The target is the RNA-binding protein KhpA from Armatimonadota, possibly just one domain of it: MSAEPTSPNEDPVAGLLLCIVRGIVDQPDRVELRSIDHGSETSYEVAVAQEDLGKVIGRQGRVANALRQAARAAAMPTRRRVQVEIVS

The starting binder is a nanobody, numbered sequentially along its chain: DVQLVESGGGSVQAGGSLRLSCAASGRLSNFYSMAWFRQAPGKEREFVVAILLIGRDTSYADSVKGRFTISVDNAKDTVYLQMNSLKPEDTAVYYCAAGKWYSFRRERFDYWGLGTQVTVSS

Folding the sequences together gives this model.
């Protein structure tokens, strides 16, 4: 059973980010995500409702930094570097 | 640039069924969302259905809910629209659309096919 590397369901970083962020915010239906591929690095943008932005960044950026650490862990099997940006 | 190619359109009598296909010339992994829209003569293009390619959440327009089903074949990089119990008001050009956002919002669909005609006669 080979995985299909072109399958959208096989982006574990995107899936993880959506799961976590939707669990944090008050308006999960407003959570959007895209990725931008820069060769060996992928940047993820996670958009949330403006009133949820503070929940996802957290005090002193601590939640956002935890999200970045989780994303990097999820990306380890792909051997790609990842960046995460939270926007509204 | 990625091309979306619709097929499967045609003519059918009311109550009939059609299955539309949308093949991506690139890979579906370039997208987080796929959708079908339609446009009848003299009307604005309207939303029919969308699917988020992570987790497979779907959103259907009320006018098609229960009659239309969207599905994805990852191996073929193809999205399908099964249309059952067709009505004359379903007559339209059907467009496949894709977006690089995990989102149901129309504004996030930047890639569009040229469309396939569906005609439902009474």
């Amino acid at each position: 059973m080979s995985a299909e590397p072109t399958s959208p369901n096989e982006d574990p970083v995107a899936g993880l980010l959506l799961c976590i962020v939707r669990g944090i915010v008050d308006q999960p239906d407003r959570v959007e995500l895209r990725s931008i591929d820069h060769g060996s690095e992928t940047s993820y943008e996670v958009a949330v409702a403006q009133e949820d932005l503070g929940k996802v960044i957290g005090r002193q950026g601590r939640v956002a930094n935890a999200l970045r650490q989780a994303a990097r862990a999820a990306a380890m099997p792909t051997r790609r570097r990842v960046q995460v940006e939270i926007v509204s | 640039d990625v091309q979306l190619v619709e097929s499967g359109g045609g003519s059918v009598q009311a109550g009939g069924s059609l299955r539309l296909s949308c093949a991506a010339s690139g890979r579906l992994s370039n997208f987080y969302s796929m959708a079908w829209f339609r446009q009848a003569p003299g009307k604005e293009r309207e939303f029919v259905v969308a699917i988020l390619l992570i987790g497979r959440d779907t959103s259907y327009a009320d006018s098609v809910k229960g009659r239309f089903t969207i599905s994805v074949d990852n191996a073929k990089d193809t999205v399908y629209l099964q249309m059952n119990s067709l009505k004359p008001e379903d007559t339209a050009v059907y467009y496949c659309a894709a977006g690089k956002w995990y989102s149901f919002r129309r504004e996030r669909f930047d890639y569009w096919g040229l469309g396939t005609q569906v005609t439902v006669s009474s």

The site on KhpA spans an acidic loop (Glu10, Asp11), a helix (Ala14, Leu18, Arg22) and a strand running from Glu32 to Ser35. The nanobody meets it mainly through its three binding loops, CDR1, CDR2 and CDR3. Every structure and outcome here is a computed prediction, untested by experiment.

## Candidate 1: S33A and I54R

With S33A and I54R built in, the target is predicted to find this binder a tighter partner. In CDR1, position 33 makes no steady contact before or after. In CDR2, Ile54 rests on the target's Leu18, whereas arginine grazes Asn9 and Glu10, and binder Tyr102 lets go of target Arg22. A positive charge may suit the acidic loop, but neither change is tested alone. Both enter the working design.

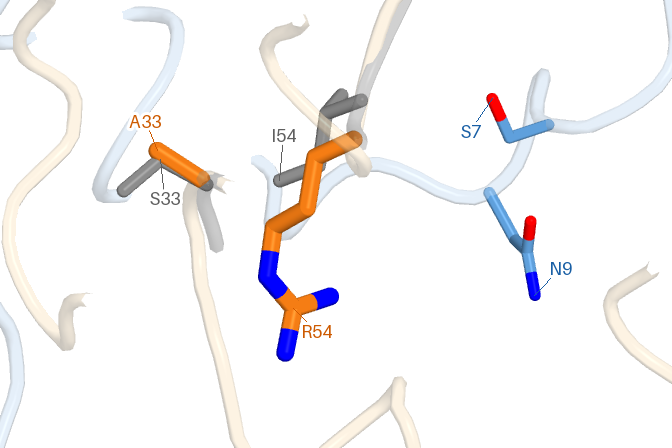
I54R and S33A near target Ser7 and Asn9, with the old binder laid onto the new pose, old side chains gray, new ones orange and target residues blue. In every panel, a dashed line is a polar contact in that particular model; the text follows the consensus of the predictions, so the two can differ.

## Candidate 2: W101Y

Under W101Y, predicted affinity drops sharply. Trp101, in CDR3, lies across the target's Glu32, Leu33, Arg34 and Ala47. With tyrosine, the model cannot place the binder reliably. Tryptophan's broad double ring probably covers this surface better than a smaller side chain can, and it stays.

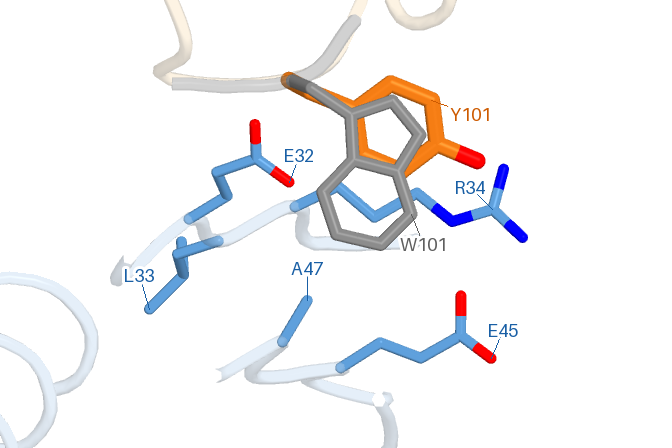
W101Y laid onto the earlier pose, beside target Glu32, Leu33, Arg34 and Ala47.

## Candidate 3: L28T

As a result of L28T, predicted affinity is neither gained nor lost to any real degree. Neither leucine nor threonine at this CDR1 position holds a contact with the target, which likely explains the indifference. The working design keeps leucine.

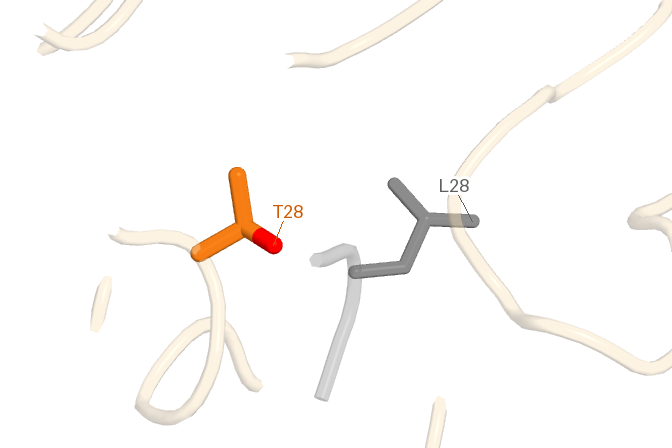
L28T, with the old binder laid onto the new pose and no target residue close enough to draw.

## Candidate 4: Y32F and R56M

Y32F and R56M together are expected to improve binding greatly. In CDR1, Tyr32 touches the target's Leu33 and Arg34 and hydrogen-bonds to Ser35; phenylalanine, lacking the hydroxyl, simply leans on Ser35. In CDR2, Arg56 has no lasting contact, but methionine settles against the target's Asp11, Ala14 and Gly15.

The binder shifts, its Asp57 forming a salt bridge with target Arg22 and its Tyr102 hydrogen-bonding to Asp11. A flexible, nonpolar methionine plausibly suits the small helix residues, though the credit cannot be divided. Both changes are kept.

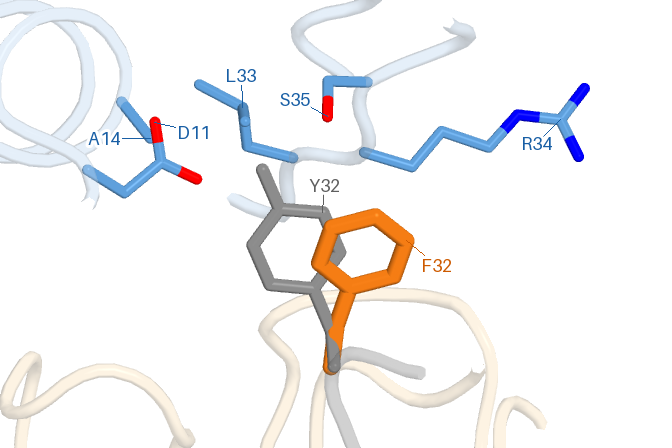
Y32F among target Asp11, Ala14, Leu33, Arg34 and Ser35.

## Candidate 5: R27S and K100R

The model says R27S with K100R weakens the interface considerably. Position 27 in CDR1 stays clear of the target, and position 100 in CDR3 only brushes its Arg34 as either residue. Binder Met56 slips off Ala14, but the contacts hardly explain so large a loss. Neither change is kept.

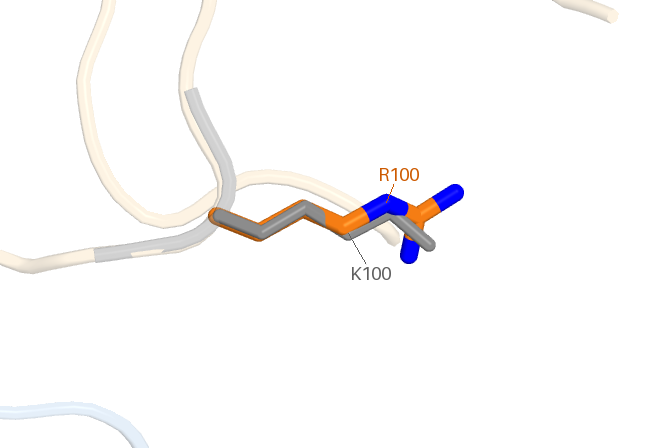
K100R, with no target residue close enough to draw.

## Candidate 6: G55N

G55N places the candidate far below the working design in predicted binding. Gly55 in CDR2 skims the target's Pro8, and asparagine skims Ser7 instead. The binder moves: CDR1 picks up Pro8 and Asn9, while Arg54 leaves Asp11 and Met56 leaves Ala14 and Gly15. Glycine may permit a backbone shape that positions both its neighbors, and it remains.

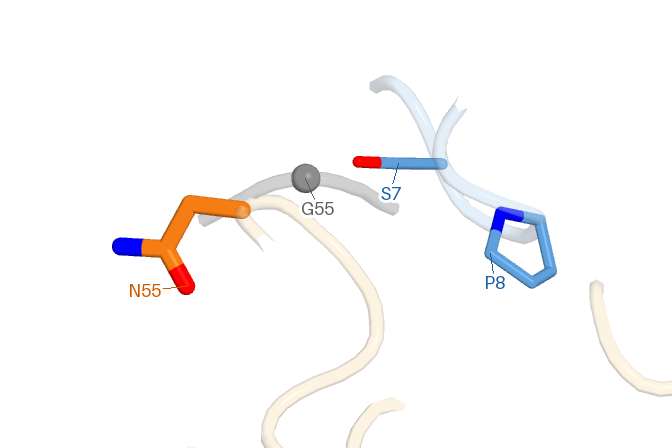
G55N beside target Ser7 and Pro8.

## Candidate 7: M56H and W101R

Given M56H and W101R, the target is predicted to find the binder a much looser partner. No dependable pose emerges. Polar side chains replace both the methionine on the target's helix and the tryptophan on its strand, so lost packing at either spot could be responsible. Both changes are dropped.

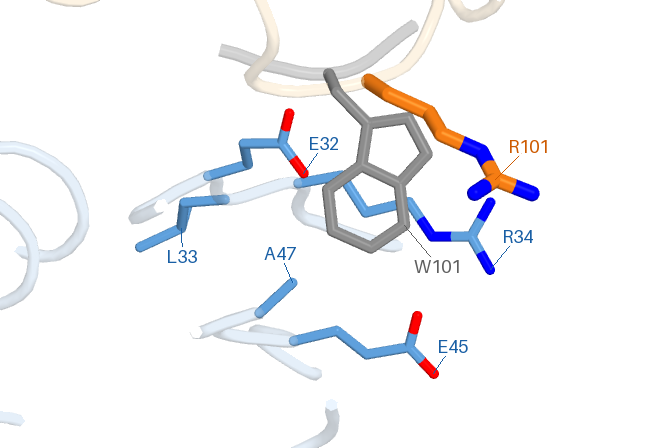
W101R laid onto the earlier pose, near target Glu32, Arg34 and Glu45.

## Candidate 8: R54L and W101F

Under R54L and W101F, computed affinity falls steeply, and the binder's placement becomes uncertain. Leucine removes the positive charge that Arg54 holds against the target's Glu10 and Asp11, while phenylalanine offers the strand a smaller ring. Either could hurt, and the working design takes neither.

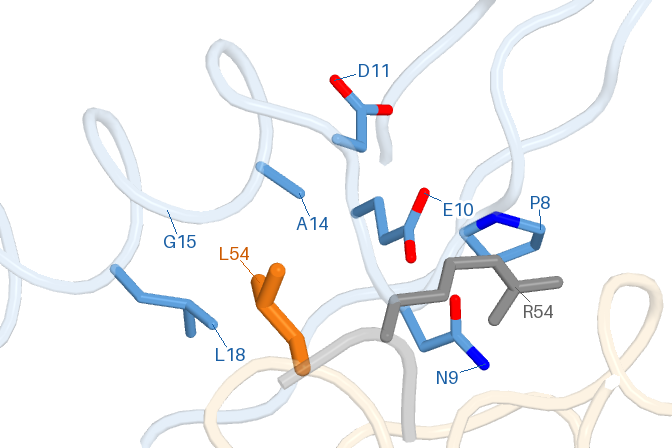
R54L near target Glu10, Asp11, Ala14 and Leu18.

## Candidate 9: R27I and R108Y

As a result of R27I and R108Y, much of the predicted affinity is lost, along with any clear pose. Binder Arg27 has no steady contact to give up, but Arg108 in CDR3 forms a salt bridge with the target's Glu32, which neutral tyrosine cannot do. That makes R108Y the likelier cause, though it is not isolated. Both arginines stay.

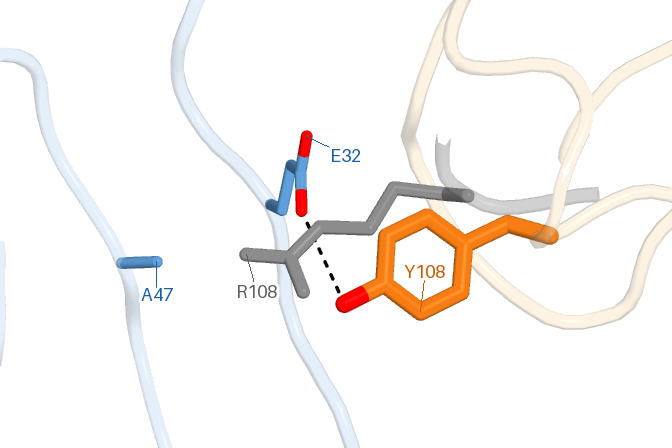
R108Y beside target Glu32 and Ala47.

## Candidate 10: F32V and S103I

F32V and S103I are expected to weaken binding severely, and the model finds no convincing arrangement. Valine shortens the binder side chain that rests on the target's Ser35. In CDR3, isoleucine replaces a serine hydrogen-bonded to target Glu32, putting nonpolar bulk where a hydroxyl meets a charge. Either may matter, and both are set aside.

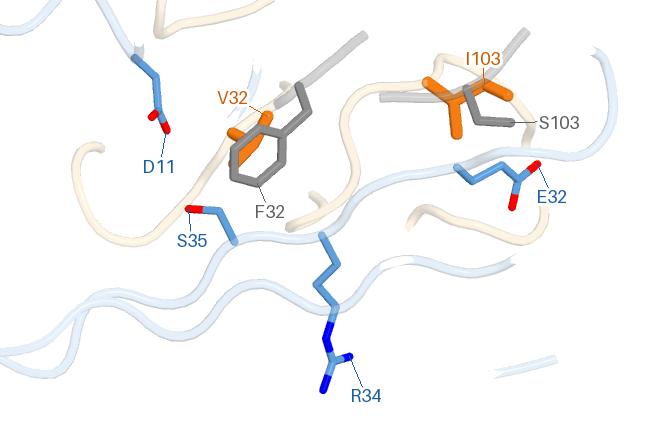
S103I and F32V with target Asp11, Glu32, Arg34 and Ser35.

## Candidate 11: R54Y and W101Y

The model says R54Y with W101Y greatly weakens the interface, leaving no trustworthy pose. The binder gives up both its charge beside the acidic loop and its tryptophan on the strand. W101Y does comparable damage alone in candidate 2, so this says little about position 54. The working design is unchanged.

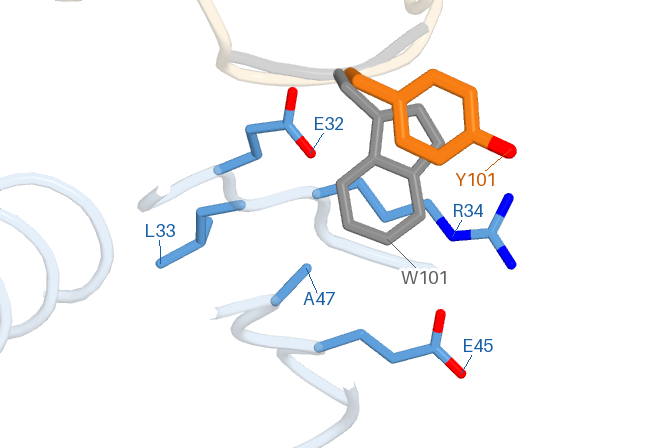
W101Y laid onto the earlier pose, against target Glu32, Leu33 and Arg34.

## Candidate 12: W101R and Y102W

W101R and Y102W put the candidate below the working design in predicted binding. Arg101 makes a salt bridge with the target's Glu45, but sits near the like-charged Arg34 and covers less of the strand. Next door in CDR3, Trp102 keeps tyrosine's contact with target Leu18 and its backbone hydrogen bond to Leu33, but loses Asp11 and Ala14.

As the binder shifts, its Phe32 and Leu52 reach Ala14, while Met56 leaves that residue and Asp57 loses its bridge to Arg22. The new contacts apparently fail to cover the losses, and neither change is adopted.

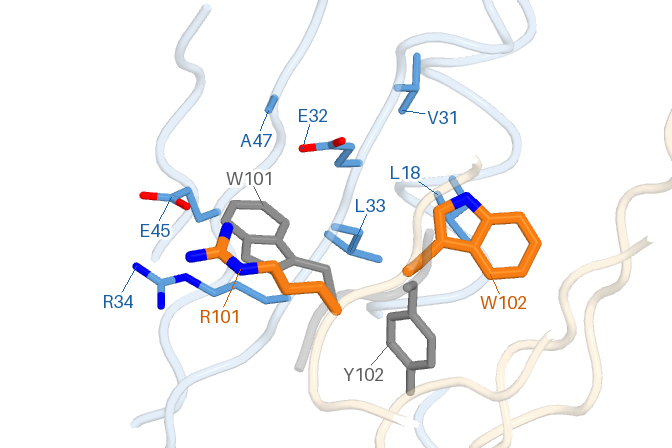
Y102W and W101R with target Leu18, Leu33, Arg34 and Glu45.

## Candidate 13: Y102F

With Y102F, the target is predicted to find the binder a tighter partner. Removing the hydroxyl ends the hydrogen bond to target Asp11. The ring now lies against Leu18 and Arg22, and the backbone bond to Leu33 survives.

The pose adjusts: binder Arg54 pairs with Asp11 and hydrogen-bonds to Ser35, and Phe32 gains Leu33. Met56 leaves Ala14 and Gly15, and Asp57 trades its Arg22 salt bridge for contact with Leu18. A plain aromatic ring seems well matched to leucine and arginine's hydrocarbon stem. Y102F joins the working design.

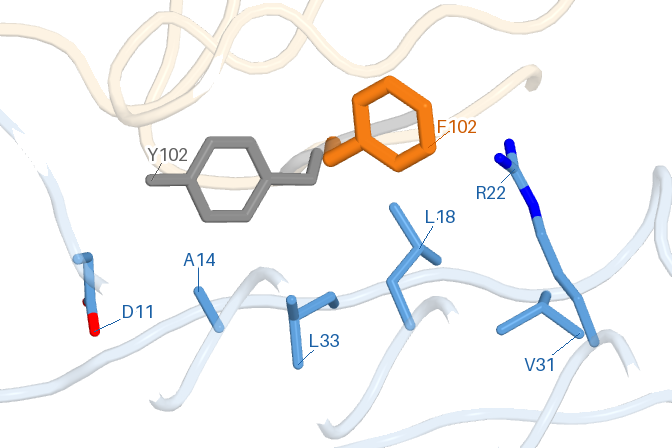
Y102F among target Asp11, Leu18, Arg22 and Leu33.

## Candidate 14: D57N and K100R

Under D57N and K100R, predicted affinity goes down a long way, with no settled pose. Binder Asp57 touches the target's Leu18, and Lys100 only grazes Leu33 and Arg34, so the contacts explain little. Neutralizing Asp57 may matter near the positive Arg22, and K100R also features in candidate 5's loss, but neither is isolated. Both are discarded.

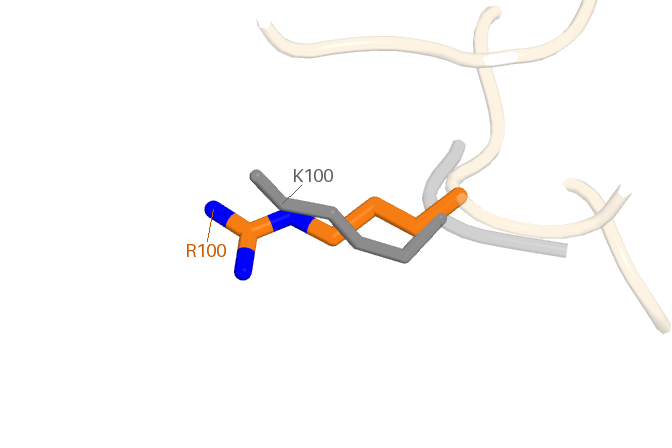
K100R, with no target residue near enough to show.

## Candidate 15: R54Y and F102V

As a result of R54Y and F102V, a great deal of predicted affinity is lost. Tyr54 gives up the target's Asp11 and Ser35, instead touching Leu18 and hydrogen-bonding to the backbone of Gly15. Val102 retains Leu18 and the backbone bond to Leu33, but no longer reaches Arg22. The binder shifts, picking up Pro8 and Asn9, which seem poor substitutes for a salt bridge and a ring. Neither change is kept.

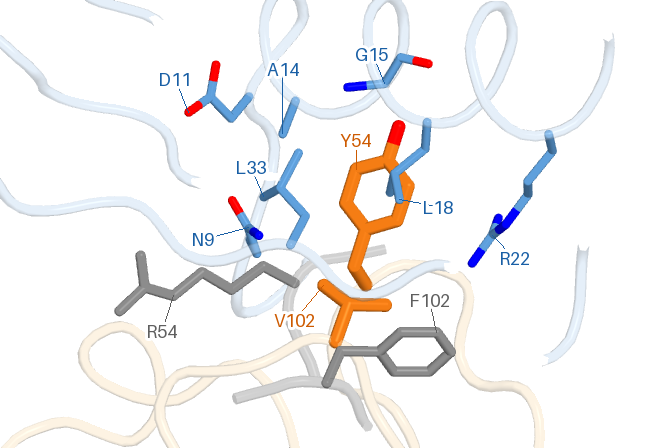
R54Y and F102V with target Asp11, Gly15, Leu18, Arg22 and Leu33.

## Candidate 16: F104V and R108I

F104V and R108I are expected to weaken binding substantially. In CDR3, Phe104 covers the target's Arg30 and Glu32, whereas valine touches only Asp29 in a shifted pose. Ile108 still meets Glu32 but cannot form a salt bridge. As in candidate 9, the loss fits a need for positive charge here, though the missing ring may contribute. Both original residues stay.

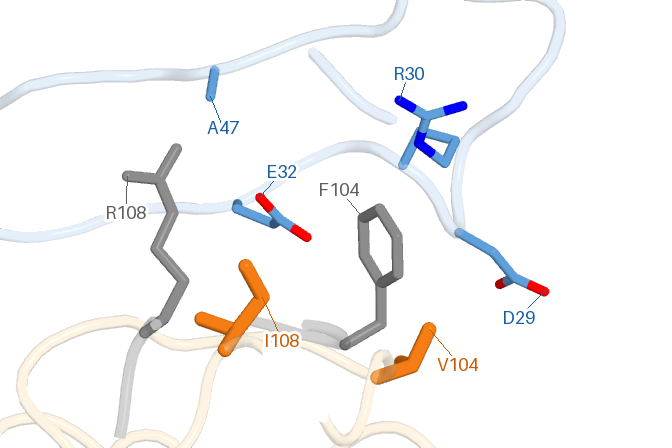
F104V and R108I near target Asp29, Arg30 and Glu32.

## Candidate 17: F102L

The model says F102L weakens the interface drastically, and it can no longer position the binder with confidence. Leucine is nonpolar too, so that property alone is not enough. Phenylalanine's flat ring probably spans the target's Leu18 and Arg22 in a way a branched chain cannot, and it stays.

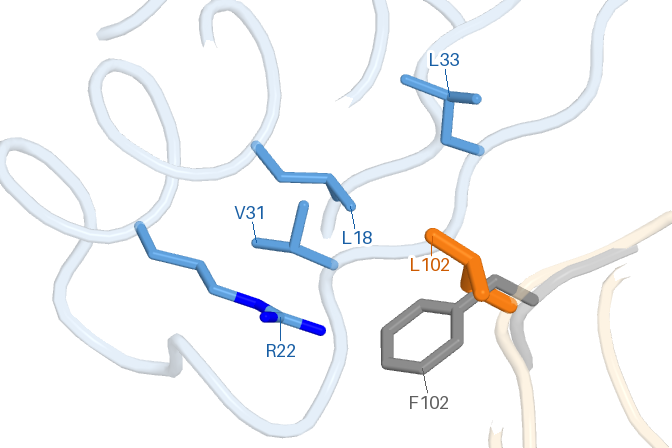
F102L with target Leu18, Arg22, Val31 and Leu33.

## Candidate 18: W101F and F104S

W101F and F104S rank below the working design in predicted binding. Phe101 keeps only Arg34 of tryptophan's three target contacts. Ser104 exchanges packing on Arg30 and Glu32 for a hydrogen bond to the backbone of Asp29, and binder Leu52 gains Ala14. The pose holds, but the reduced aromatic surface is the likely cost. Neither change is adopted.

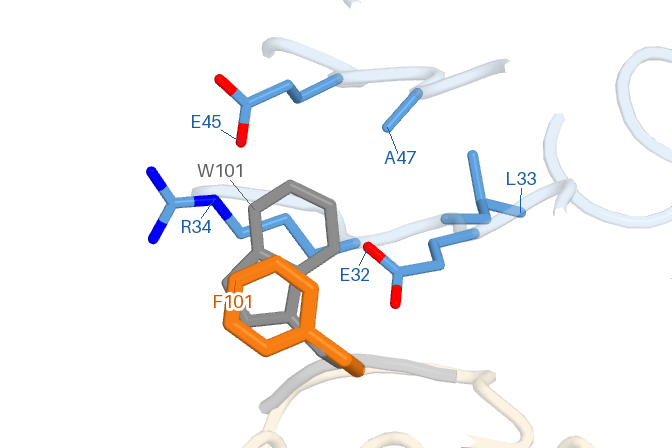
W101F beside target Glu32, Leu33 and Arg34.

## What KhpA wants from a binder

The best design overall is candidate 13, which carries Y32F, S33A, I54R, R56M and Y102F and is predicted to bind far better than the starting nanobody: DVQLVESGGGSVQAGGSLRLSCAASGRLSNFFAMAWFRQAPGKEREFVVAILLRGMDTSYADSVKGRFTISVDNAKDTVYLQMNSLKPEDTAVYYCAAGKWFSFRRERFDYWGLGTQVTVSS

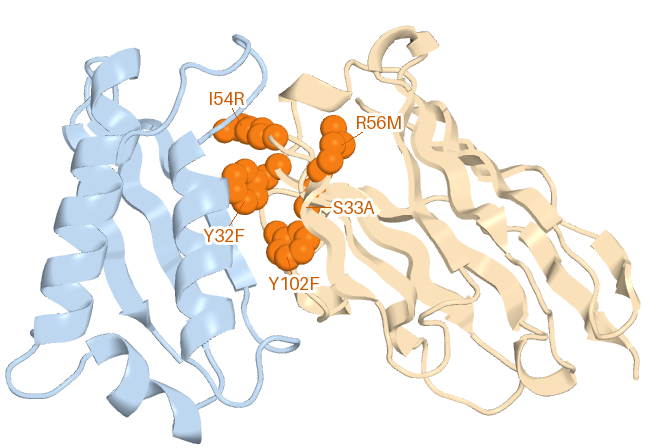
The whole final complex, with the target pale blue, the binder pale orange and side chains that differ from the start as orange spheres.

The predictions favor a CDR3 that grips the target's strand and helix with aromatic rings. Binder Trp101 covers Glu32 to Arg34, Phe104 lies on Arg30 and Glu32, and Phe102 rests on Leu18 and Arg22 while its backbone bonds to Leu33. From CDR1, Phe32 adds packing on the target's Leu33 to Ser35. Single changes support tryptophan over tyrosine at 101, and phenylalanine over tyrosine or leucine at 102.

Around those rings, the model prefers polar partners for the target's acids: Ser103, Arg105 and Arg108 for Glu32, and Arg54 for Asp11. Framework Lys65 also pairs with target Asp29, despite the like-charged binder Asp62 nearby. The case for these residues is less direct, resting on paired changes or contacts alone.

The predictions argue against shrinking the rings, removing the arginines at 54 and 108, or replacing Gly55 with asparagine. They also suggest caution at positions with little target contact: binder position 28 tolerates threonine, but both candidates containing K100R are predicted to bind much more weakly.